Antibody substitutions at a helical site on ribonuclease VapC

A tyrosine on one helix of ribonuclease VapC from Treponema is the landmark of the site examined here, and both chains of the starting antibody Fv reach it. All structures and effects on binding described below are computational predictions, and none has been tested at the bench.

Target sequence: MKAIYLLDTNVISEFAKKIPNEHVLERYYANETRCAIPAVVWQELIYGLEKMPEGKGRCIVADAIENLRSNMDIIPYDAFAAGICGELLARCDAAGTPSSYADTQIAAIAVANNMILVTHNERDFAALCKISMLKIEDWAR

Starting Fv: VH: QVQLQQSGPELEKPGASVKISCKASGYTFTDYSINWVKQSHGKSLEWIGLIFPESDGTSYNQKFRGKATLTVDKSSSTAYMDLLSLTSEDSAVYFCARRGDDSMGLGYWGSGTPVTVSS VL: DIELTQSPAIMSASPGEKVTMTCSASSSVLYLHWYQQKSGTSPKRWIYDASNLTSGVPGRFSGSGSGNSYSLTISSVEAEDDATYYCQQTFSTPFTFGSGTKVEIK

The two are predicted to dock like this:
């Protein structure tokens, strides 16, 4: 099995910084060949880029995004993941803890592929972890 | 001011081992990784690996796995590299280095430790 | 492993000439740096993050590029610029170096 870690947007944004968080770097270097990007996070990265005005700053971000694409797999949001996403949304609603579509789509990709979601925002996924097989880790700690 | 002070030249026989030290001063040792770089005579630089002093976490260039072992002693702010089973191909100058304050680029370098493996 | 190819391997220049050397990466890199090394000494970080000069580096040096194509330019070489210049990426391990460009000043 090649990839076991699925990286959330806030983890990926560390690599665009001049000085990334040292704990994130250590974990990433230990697992470089086992990381992947969910398609929903890829969408967020492209959306963020397309909102930027033309200029040197936009070019730098575009290069960073292309670098990530060249070095990590992008895990699709396919029909199987979409089915899981629908179930997770309904379970969160029934539990009285609704979850956003984007977060639930990311979680569904992780669950569908038996991956561990890496995020700095454990709180955003707490409800999903309670009602599903979702596993998360915070590499900034 | 940041300084990386390396141990002196080593002359060894094939099959021996050597331990090179890199003593750091002028900053909080546990806040920065220490990189190790090999330079064979007349050749380019090769990154060997790095170590995070706080956790002892390491990352190695696959080429040097089994050849080099990186360790630290936090109490003395010293990083070490052990080279095992020396051959003539291990003859080189070995540098320790730390990233700059402002970038992942290696801003601070030791003076280098020459290792010569005689036949 | 990301391979960095430097060109030319060796160049000669007379004082006052403009010189440009290149560093080409086998895949797009995020963090690209340049080092100057004089014979018998440690490398010195010269340019970091493609275009930022290290403190104390003369203004005649500049760096540019992004993605997989980078260059270092000396607008008007001086005798003290006689050295070997290496590029390095620190995006993906192993943090590979280029093979170097040796600049010989006549």
């Amino acid at each position: 099995m090649k990839a076991i870690y699925l990286l959330d947007t806030n983890v990926i944004s560390e690599f665009a910084k001049k000085i990334p968080n040292e704990h994130v770097l250590e974990r990433y270097y230990a697992n470089e060949t086992r990381c992947a990007i969910p398609a929903v996070v890829w969408q967020e990265l492209i959306y963020g880029l397309e909102k930027m005005p033309e200029g040197k700053g936009r070019c730098i971000v575009a290069d960073a995004i292309e670098n990530l694409r060249s070095n990590m797999d992008i895990i699709p949001y396919d029909a199987f993941a979409a089915g899981i996403c629908g179930e997770l949304l309904a379970r969160c609603d029934a539990a009285g803890t609704p979850s956003s579509y984007a977060d639930t789509q990311i979680a569904a990709i992780a669950v569908a592929n038996n991956m561990i979601l890496v995020t700095h925002n454990e709180r955003d996924f707490a409800a999903l972890c309670k009602i599903s097989m979702l596993k998360i880790e915070d590499w900034a700690r | 001011q940041v300084q990386l002070q390396q141990s002196g030249p080593e002359l060894e026989k094939p099959g021996a081992s050597v331990k090179i030290s890199c003593k750091a001063s002028g900053y909080t040792f546990t806040d920065y990784s220490i990189n190790w770089v090999k330079q064979s005579h007349g050749k380019s630089l090769e990154w060997i690996g790095l170590i995070f002093p706080e956790s002892d976490g390491t990352s190695y260039n696959q080429k040097f796995r089994g050849k080099a072992t990186l360790t630290v002693d936090k109490s003395s702010s010293t990083a070490y590299m052990d080279l095992l089973s020396l051959t003539s191909e291990d003859s080189a100058v070995y540098f320790c280095a730390r990233r700059g304050d402002d970038s992942m680029g290696l801003g601070y370098w030791g003076s280098g430790t020459p290792v010569t493996v005689s036949s | 492993d990301i391979e960095l190819t430097q060109s030319p391997a060796i160049m000669s220049a007379s004082p006052g000439e403009k010189v440009t050397m290149t560093c080409s990466a086998s895949s797009s890199v995020l963090y690209l740096h340049w080092y100057q090394q004089k014979s018998g000494t440690s490398p010195k970080r010269w340019i970091y993050d493609a275009s930022n000069l290290t403190s104390g580096v003369p203004g005649r040096f500049s760096g540019s590029g992004s993605g997989n194509s980078y260059s270092l330019t000396i607008s008007s070489v001086e005798a003290e610029d006689d050295a070997t210049y290496y590029c390095q990426q620190t995006f993906s391990t192993p943090f590979t170096f280029g093979s170097g460009t040796k600049v010989e000043i006549k």

Residues are numbered sequentially along each chain. At the outset, target Y29 lies against heavy-chain L50 and light-chain T93 and F95. Heavy-chain F52 and M104 cover target E26 and L25, while light-chain F91 rests on target N67. Each trial is compared with the parent sequence, meaning the best design up to that point.

Trial 1. Heavy-chain G57A is predicted to be neutral. The glycine, in CDR-H2, has no steady contact with the target, whereas the alanine methyl meets target A30. Light-chain Y31 meanwhile loses its hydrogen bond to the backbone of target K17. The parent sequence is retained.

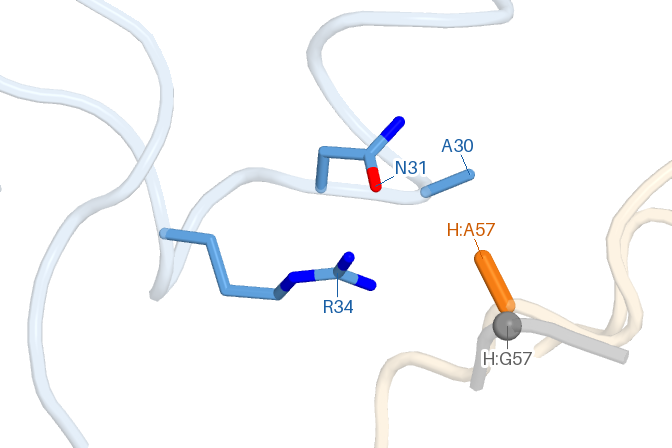
Heavy-chain G57A near target A30, N31 and R34, with the old side chain gray, the new one orange and target residues blue. Each close-up shows one of several predicted models, with close polar atoms joined by dashes; the text follows the consensus of the predictions, so the two can differ.

Trial 2. With light-chain Y31R, the Fv is predicted to bind far more tightly. The CDR-L1 tyrosine hydrogen-bonds to the backbone of target F15 and K17. Arginine keeps the F15 bond and lies along target P20 and L25, plausibly because it combines a long aliphatic stem with a tip suited to backbone carbonyls. Elsewhere, heavy-chain E54 gains a salt bridge to target R27 and heavy-chain M104 reaches target Y29, so the benefit may be spread across the interface. This variant becomes the parent sequence.

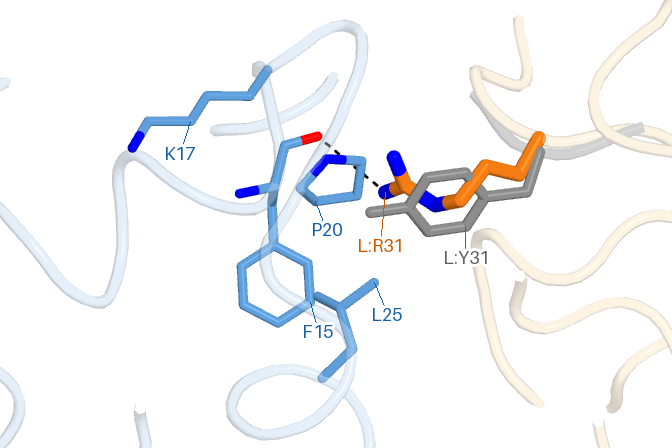
Light-chain Y31R with target F15, K17, P20 and L25.

Trial 3. Heavy-chain S33A is predicted to be strongly deleterious. This CDR-H1 serine hydrogen-bonds to target E26 through both backbone and side chain, whereas alanine only grazes target E22. The pose shifts, heavy-chain F52 slides from target R27 and A30 to L25 and Y29, and the salt bridge from heavy-chain E54 breaks. The hydroxyl appears to hold the heavy chain in register, and the serine stays.

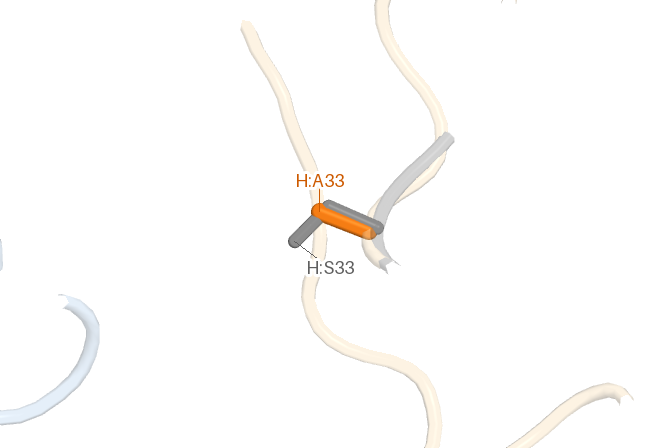
Heavy-chain S33A, with no target residue near enough to be drawn.

Trial 4. Heavy-chain D102E leaves predicted binding essentially unchanged. Either acid at this CDR-H3 position makes only marginal contact with target E22. The backbone of heavy-chain M104 gains a hydrogen bond to that glutamate, but the substitution is not adopted.

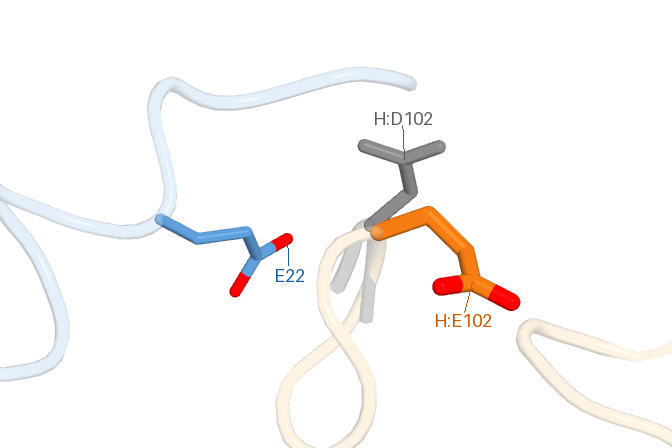
Heavy-chain D102E beside target E22.

Trial 5. Heavy-chain G57A, now in the parent sequence carrying light-chain R31, is predicted to bind more weakly. The glycine skims target A30, but the alanine settles against target E26 in a shifted pose. As in trial 3, heavy-chain S33 no longer bonds to E26 and heavy-chain F52 leaves target R27. The contrast with trial 1 suggests that the effect of this methyl depends on its background. The variant is set aside.

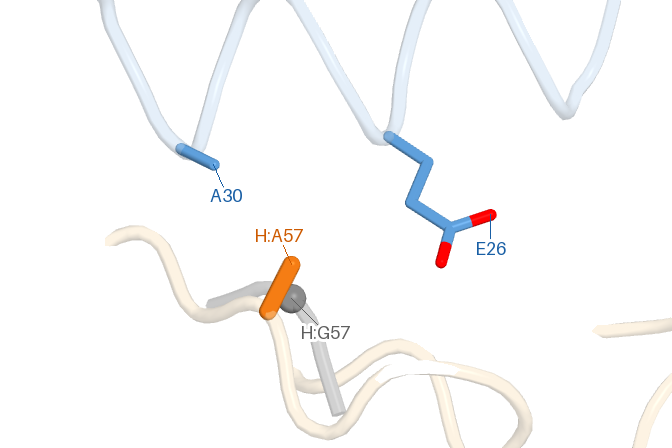
Heavy-chain G57A with target E26 and A30.

Trial 6. Heavy-chain D31E is predicted to make no appreciable difference. Aspartate and glutamate both sit at the fringe of target E26, and lengthening this CDR-H1 acid finds it no new partner. The parent sequence stands.

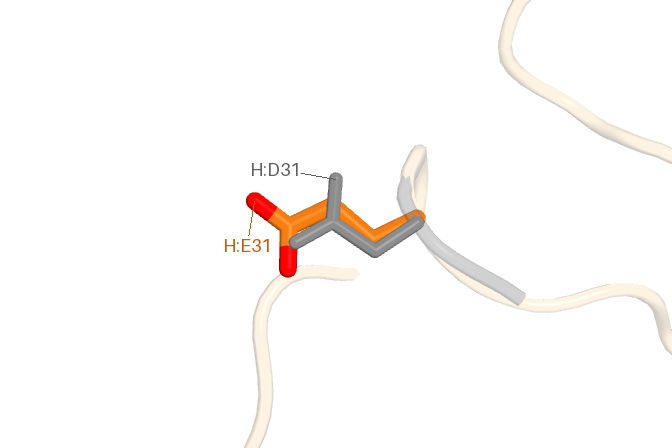
Heavy-chain D31E, with no target residue within drawing range.

Trial 7. Heavy-chain E54V + light-chain F91L + light-chain T93S is predicted to bind much worse. In the parent sequence, E54 pairs with target R27. In CDR-L3, F91 covers target A64 and N67 and bonds to Y29 through its backbone, while T93 contacts target Y29 and hydrogen-bonds to E32. The variant gives up a charge, an aromatic ring and a methyl, and cannot be placed reliably on the target. It is discarded, with no single substitution identifiable as the cause.

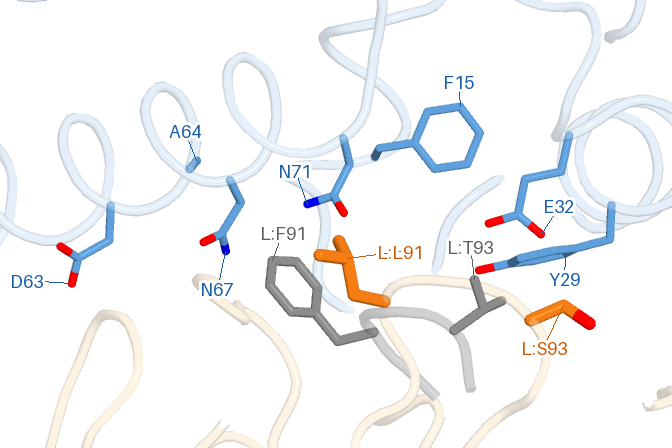
Light-chain F91L + T93S with target F15, Y29, E32, D63, A64, N67 and N71.

Trial 8. For heavy-chain Y32D + heavy-chain G57A + light-chain T93M, the prediction is much weaker binding. Y32 and G57 originally make only slight contact with target E26 and A30, respectively. Methionine cannot replace the threonine hydroxyl that bonds to target E32, and the aspartate may bring negative charge near E26. These remain possibilities, since no dependable pose emerges and the substitutions are not separated. None is kept.

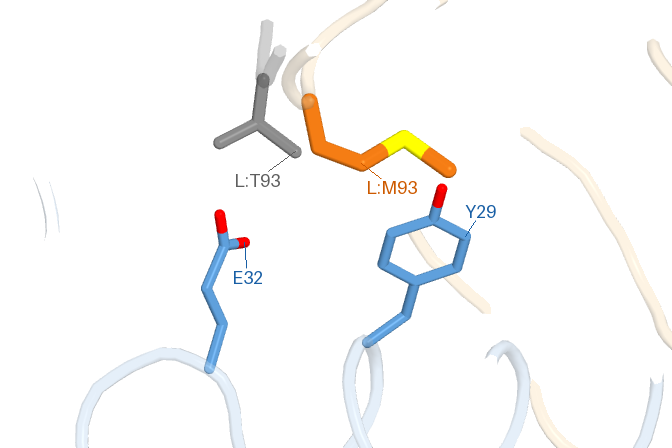
Light-chain T93M with target Y29 and E32.

Trial 9. Heavy-chain G57L + heavy-chain S59Y + light-chain F91Y is predicted to be deleterious. The Fv adopts a different pose, in which L57 brushes target Y29 and Y59 trades the serine's hydrogen bond to target E32 for contact with N67. Y91 leaves target Y29, A64 and N67 for W42 and R69, hydrogen-bonding to the latter. All three side chains are larger, and together they may not fit the original arrangement. The parent sequence is unchanged.

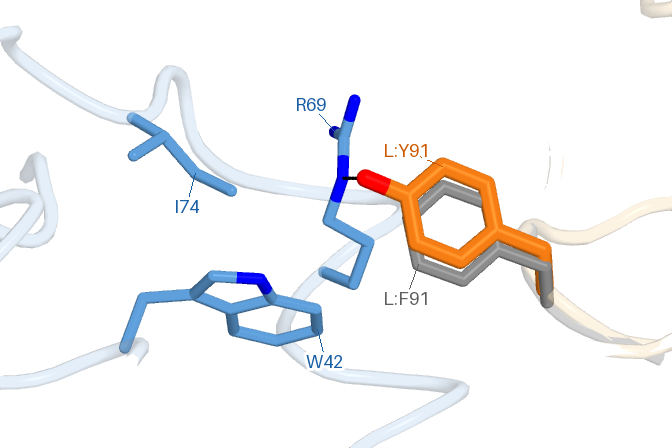
Light-chain F91Y with target W42, R69 and I74.

Trial 10. Heavy-chain D102N is predicted to be neutral. The amide stays at the edge of target E22, as the acid does, so the charge here seems to matter little. Heavy-chain S59 loses its bond to target E32 and light-chain R31 its contact with target P20, without evident cost. The aspartate is retained.

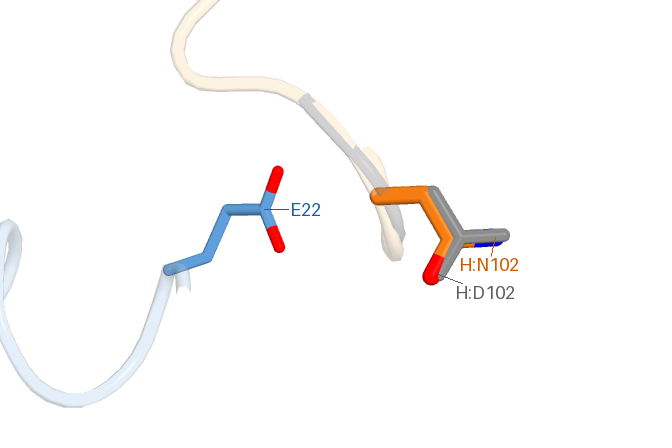
Heavy-chain D102N beside target E22.

Trial 11. The heavy-chain Y32N variant is predicted to bind far more weakly. Both residues hardly reach target E26, so direct contacts do not explain the loss. Heavy-chain M104 does come away from target L25 and Y29, which suggests that the ring may support the neighboring CDR-H3. Such a role would also fit trial 8, and the tyrosine stays.

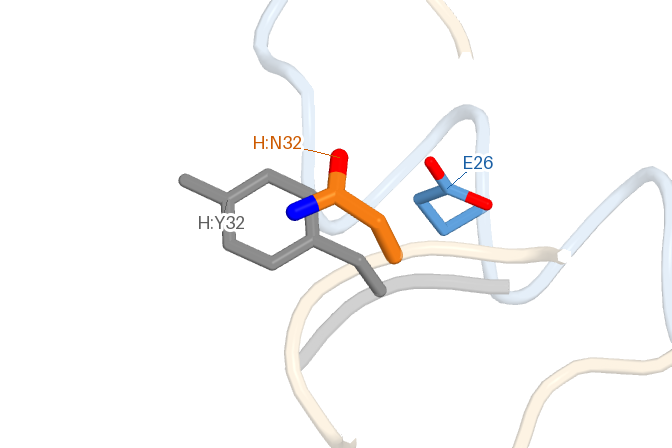
Heavy-chain Y32N near target E26.

Trial 12. Heavy-chain S55F is predicted to bind much worse. The CDR-H2 serine lies just within reach of target N31, and with phenylalanine the complex has no well-defined pose. A bulky nonpolar ring probably suits this polar corner poorly. It is not carried forward.

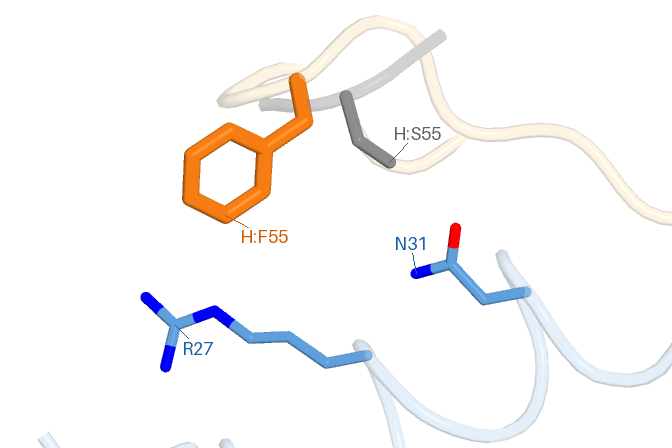
Heavy-chain S55F with target R27 and N31.

Trial 13. Heavy-chain S55D is predicted to be beneficial. Where serine only approaches target N31, aspartate hydrogen-bonds to it and takes over the salt bridge to target R27 from heavy-chain E54. Heavy-chain S33 and M104 close on target E26, and the M104 backbone bonds to E22, although M104 leaves target Y29 and heavy-chain S59 releases E32. Taken with trial 12, this suggests a preference for a compact hydrogen-bond acceptor. The variant becomes the parent sequence.

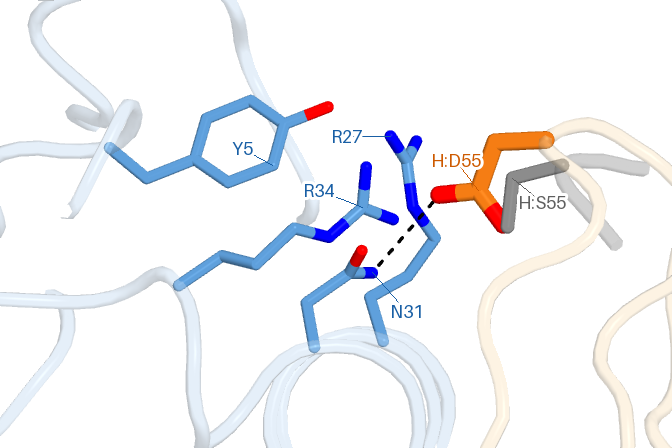
Heavy-chain S55D with target Y5, R27, N31 and R34.

Trial 14. Heavy-chain D31Y + G57A + S59T is predicted to bind more tightly. All three original residues touch the target only lightly. Y31 now lies against target H23 and bonds to it through its own backbone, A57 meets target A30, and T59 hydrogen-bonds to the backbone of target Y29 and A30. These contacts seem to outweigh the losses, which include heavy-chain F52 on target E26 and a backbone bond from heavy-chain T58 to A30. Credit belongs to the set, especially as G57A alone brings no predicted gain in earlier backgrounds. All three enter the parent sequence.

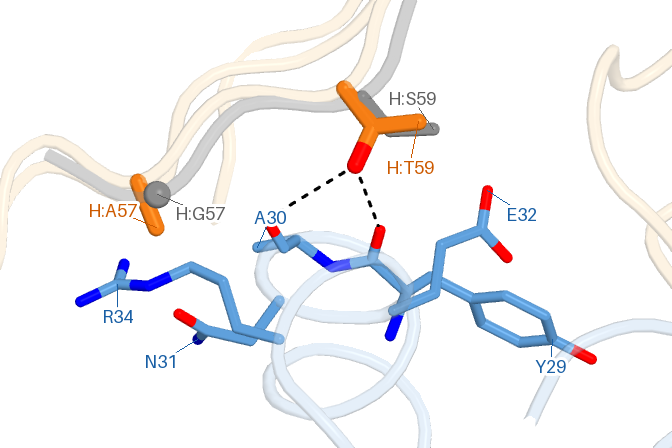
Heavy-chain S59T + G57A with target Y29, A30, N31, E32 and R34.

Trial 15. Heavy-chain R99S is predicted to be strongly deleterious. The CDR-H3 arginine lies across target E22 and E26 and forms a salt bridge with E26. Serine hydrogen-bonds to both, but evidently cannot stand in for the charge and reach of arginine. Heavy-chain Y31 also loses its bond to target H23, and heavy-chain S33 fits less closely against E26. The arginine is kept.

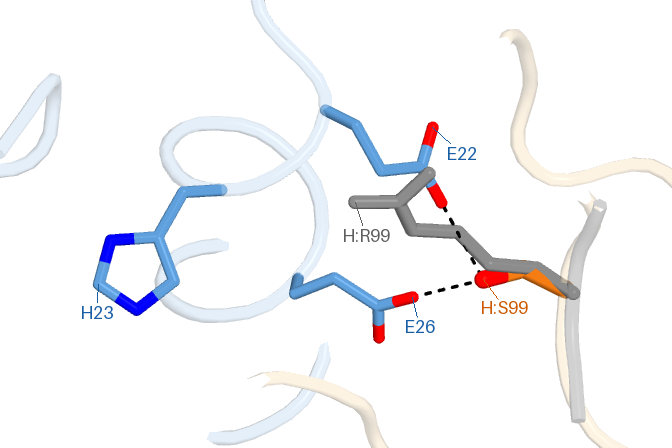
Heavy-chain R99S with target E22, H23 and E26.

Trial 16. Light-chain L30G is predicted to bind about as well as the parent sequence. The CDR-L1 leucine rests on target I60 and A64, whereas glycine has no lasting contact. Light-chain R31 also leaves target F15 and L25 for P20. The contacts do not explain why these losses are tolerated, and the leucine is retained.

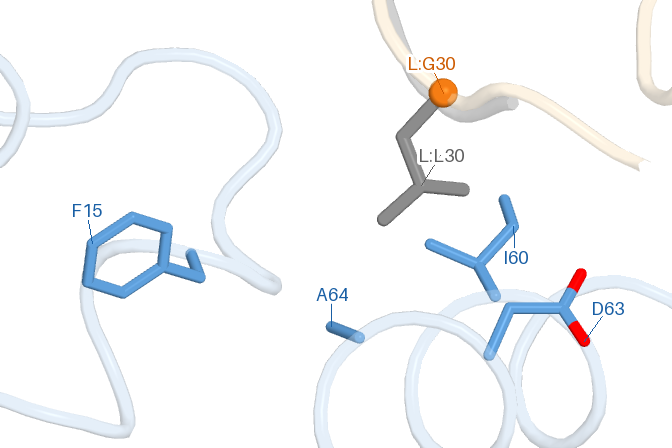
Light-chain L30G with target F15, I60, D63 and A64.

Trial 17. With heavy-chain S33E, the Fv is predicted to bind far worse. The serine sits tightly against target E26 and hydrogen-bonds to it, while the glutamate variant has no reliable pose. Crowding and repulsion between the acids are likely causes. Because alanine also fares poorly, the position appears to need a hydrogen-bond donor as well as small size. The substitution is dropped.

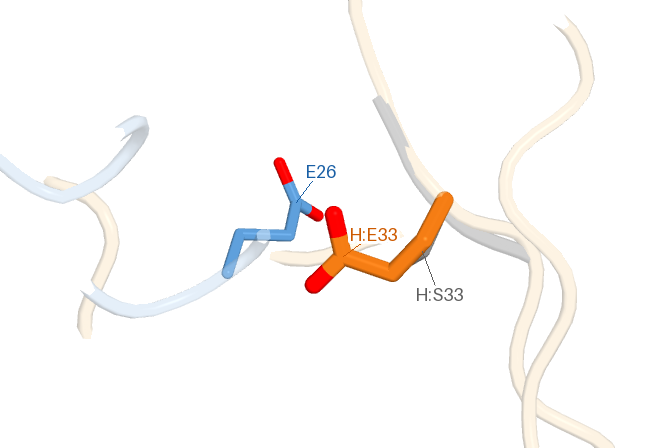
Heavy-chain S33E overlaid on the parent pose, with target E26.

The best design is that of trial 14, which carries light-chain Y31R and heavy-chain D31Y + S55D + G57A + S59T. It is predicted to bind far more tightly than the starting Fv, and its interface is modelled with confidence.

Final Fv: VH: QVQLQQSGPELEKPGASVKISCKASGYTFTYYSINWVKQSHGKSLEWIGLIFPEDDATTYNQKFRGKATLTVDKSSSTAYMDLLSLTSEDSAVYFCARRGDDSMGLGYWGSGTPVTVSS VL: DIELTQSPAIMSASPGEKVTMTCSASSSVLRLHWYQQKSGTSPKRWIYDASNLTSGVPGRFSGSGSGNSYSLTISSVEAEDDATYYCQQTFSTPFTFGSGTKVEIK

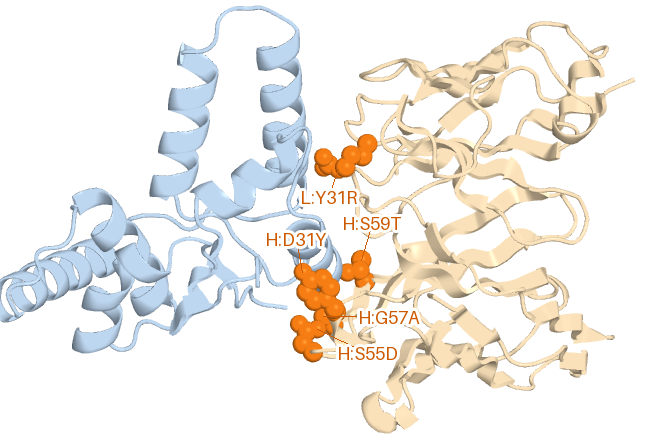
The final complex, with the target pale blue, the Fv pale orange and side chains that differ from the start as orange spheres.

The predictions favor a binder that meets target E26 with a small hydroxyl at heavy-chain 33 and an arginine at heavy-chain 99. They also favor arginine over tyrosine at light-chain 31, beside target F15 and L25, and aspartate at heavy-chain 55, which in the final model bonds to target N31 without the R27 salt bridge. Heavy-chain Y31, A57 and T59 are favored as a group along target H23, Y29 and A30. Light-chain F91, T93 and F95 hold target Y29, with F91 extending to N67 and T93 to E32, although their individual contributions are untested.

Heavy-chain 102 and light-chain 30 appear tolerant of the changes tried. The predictions argue against alanine or an acid at heavy-chain 33, a bulky ring at heavy-chain 55, and replacing heavy-chain R99 or Y32 with a small polar residue, however little the tyrosine touches the target.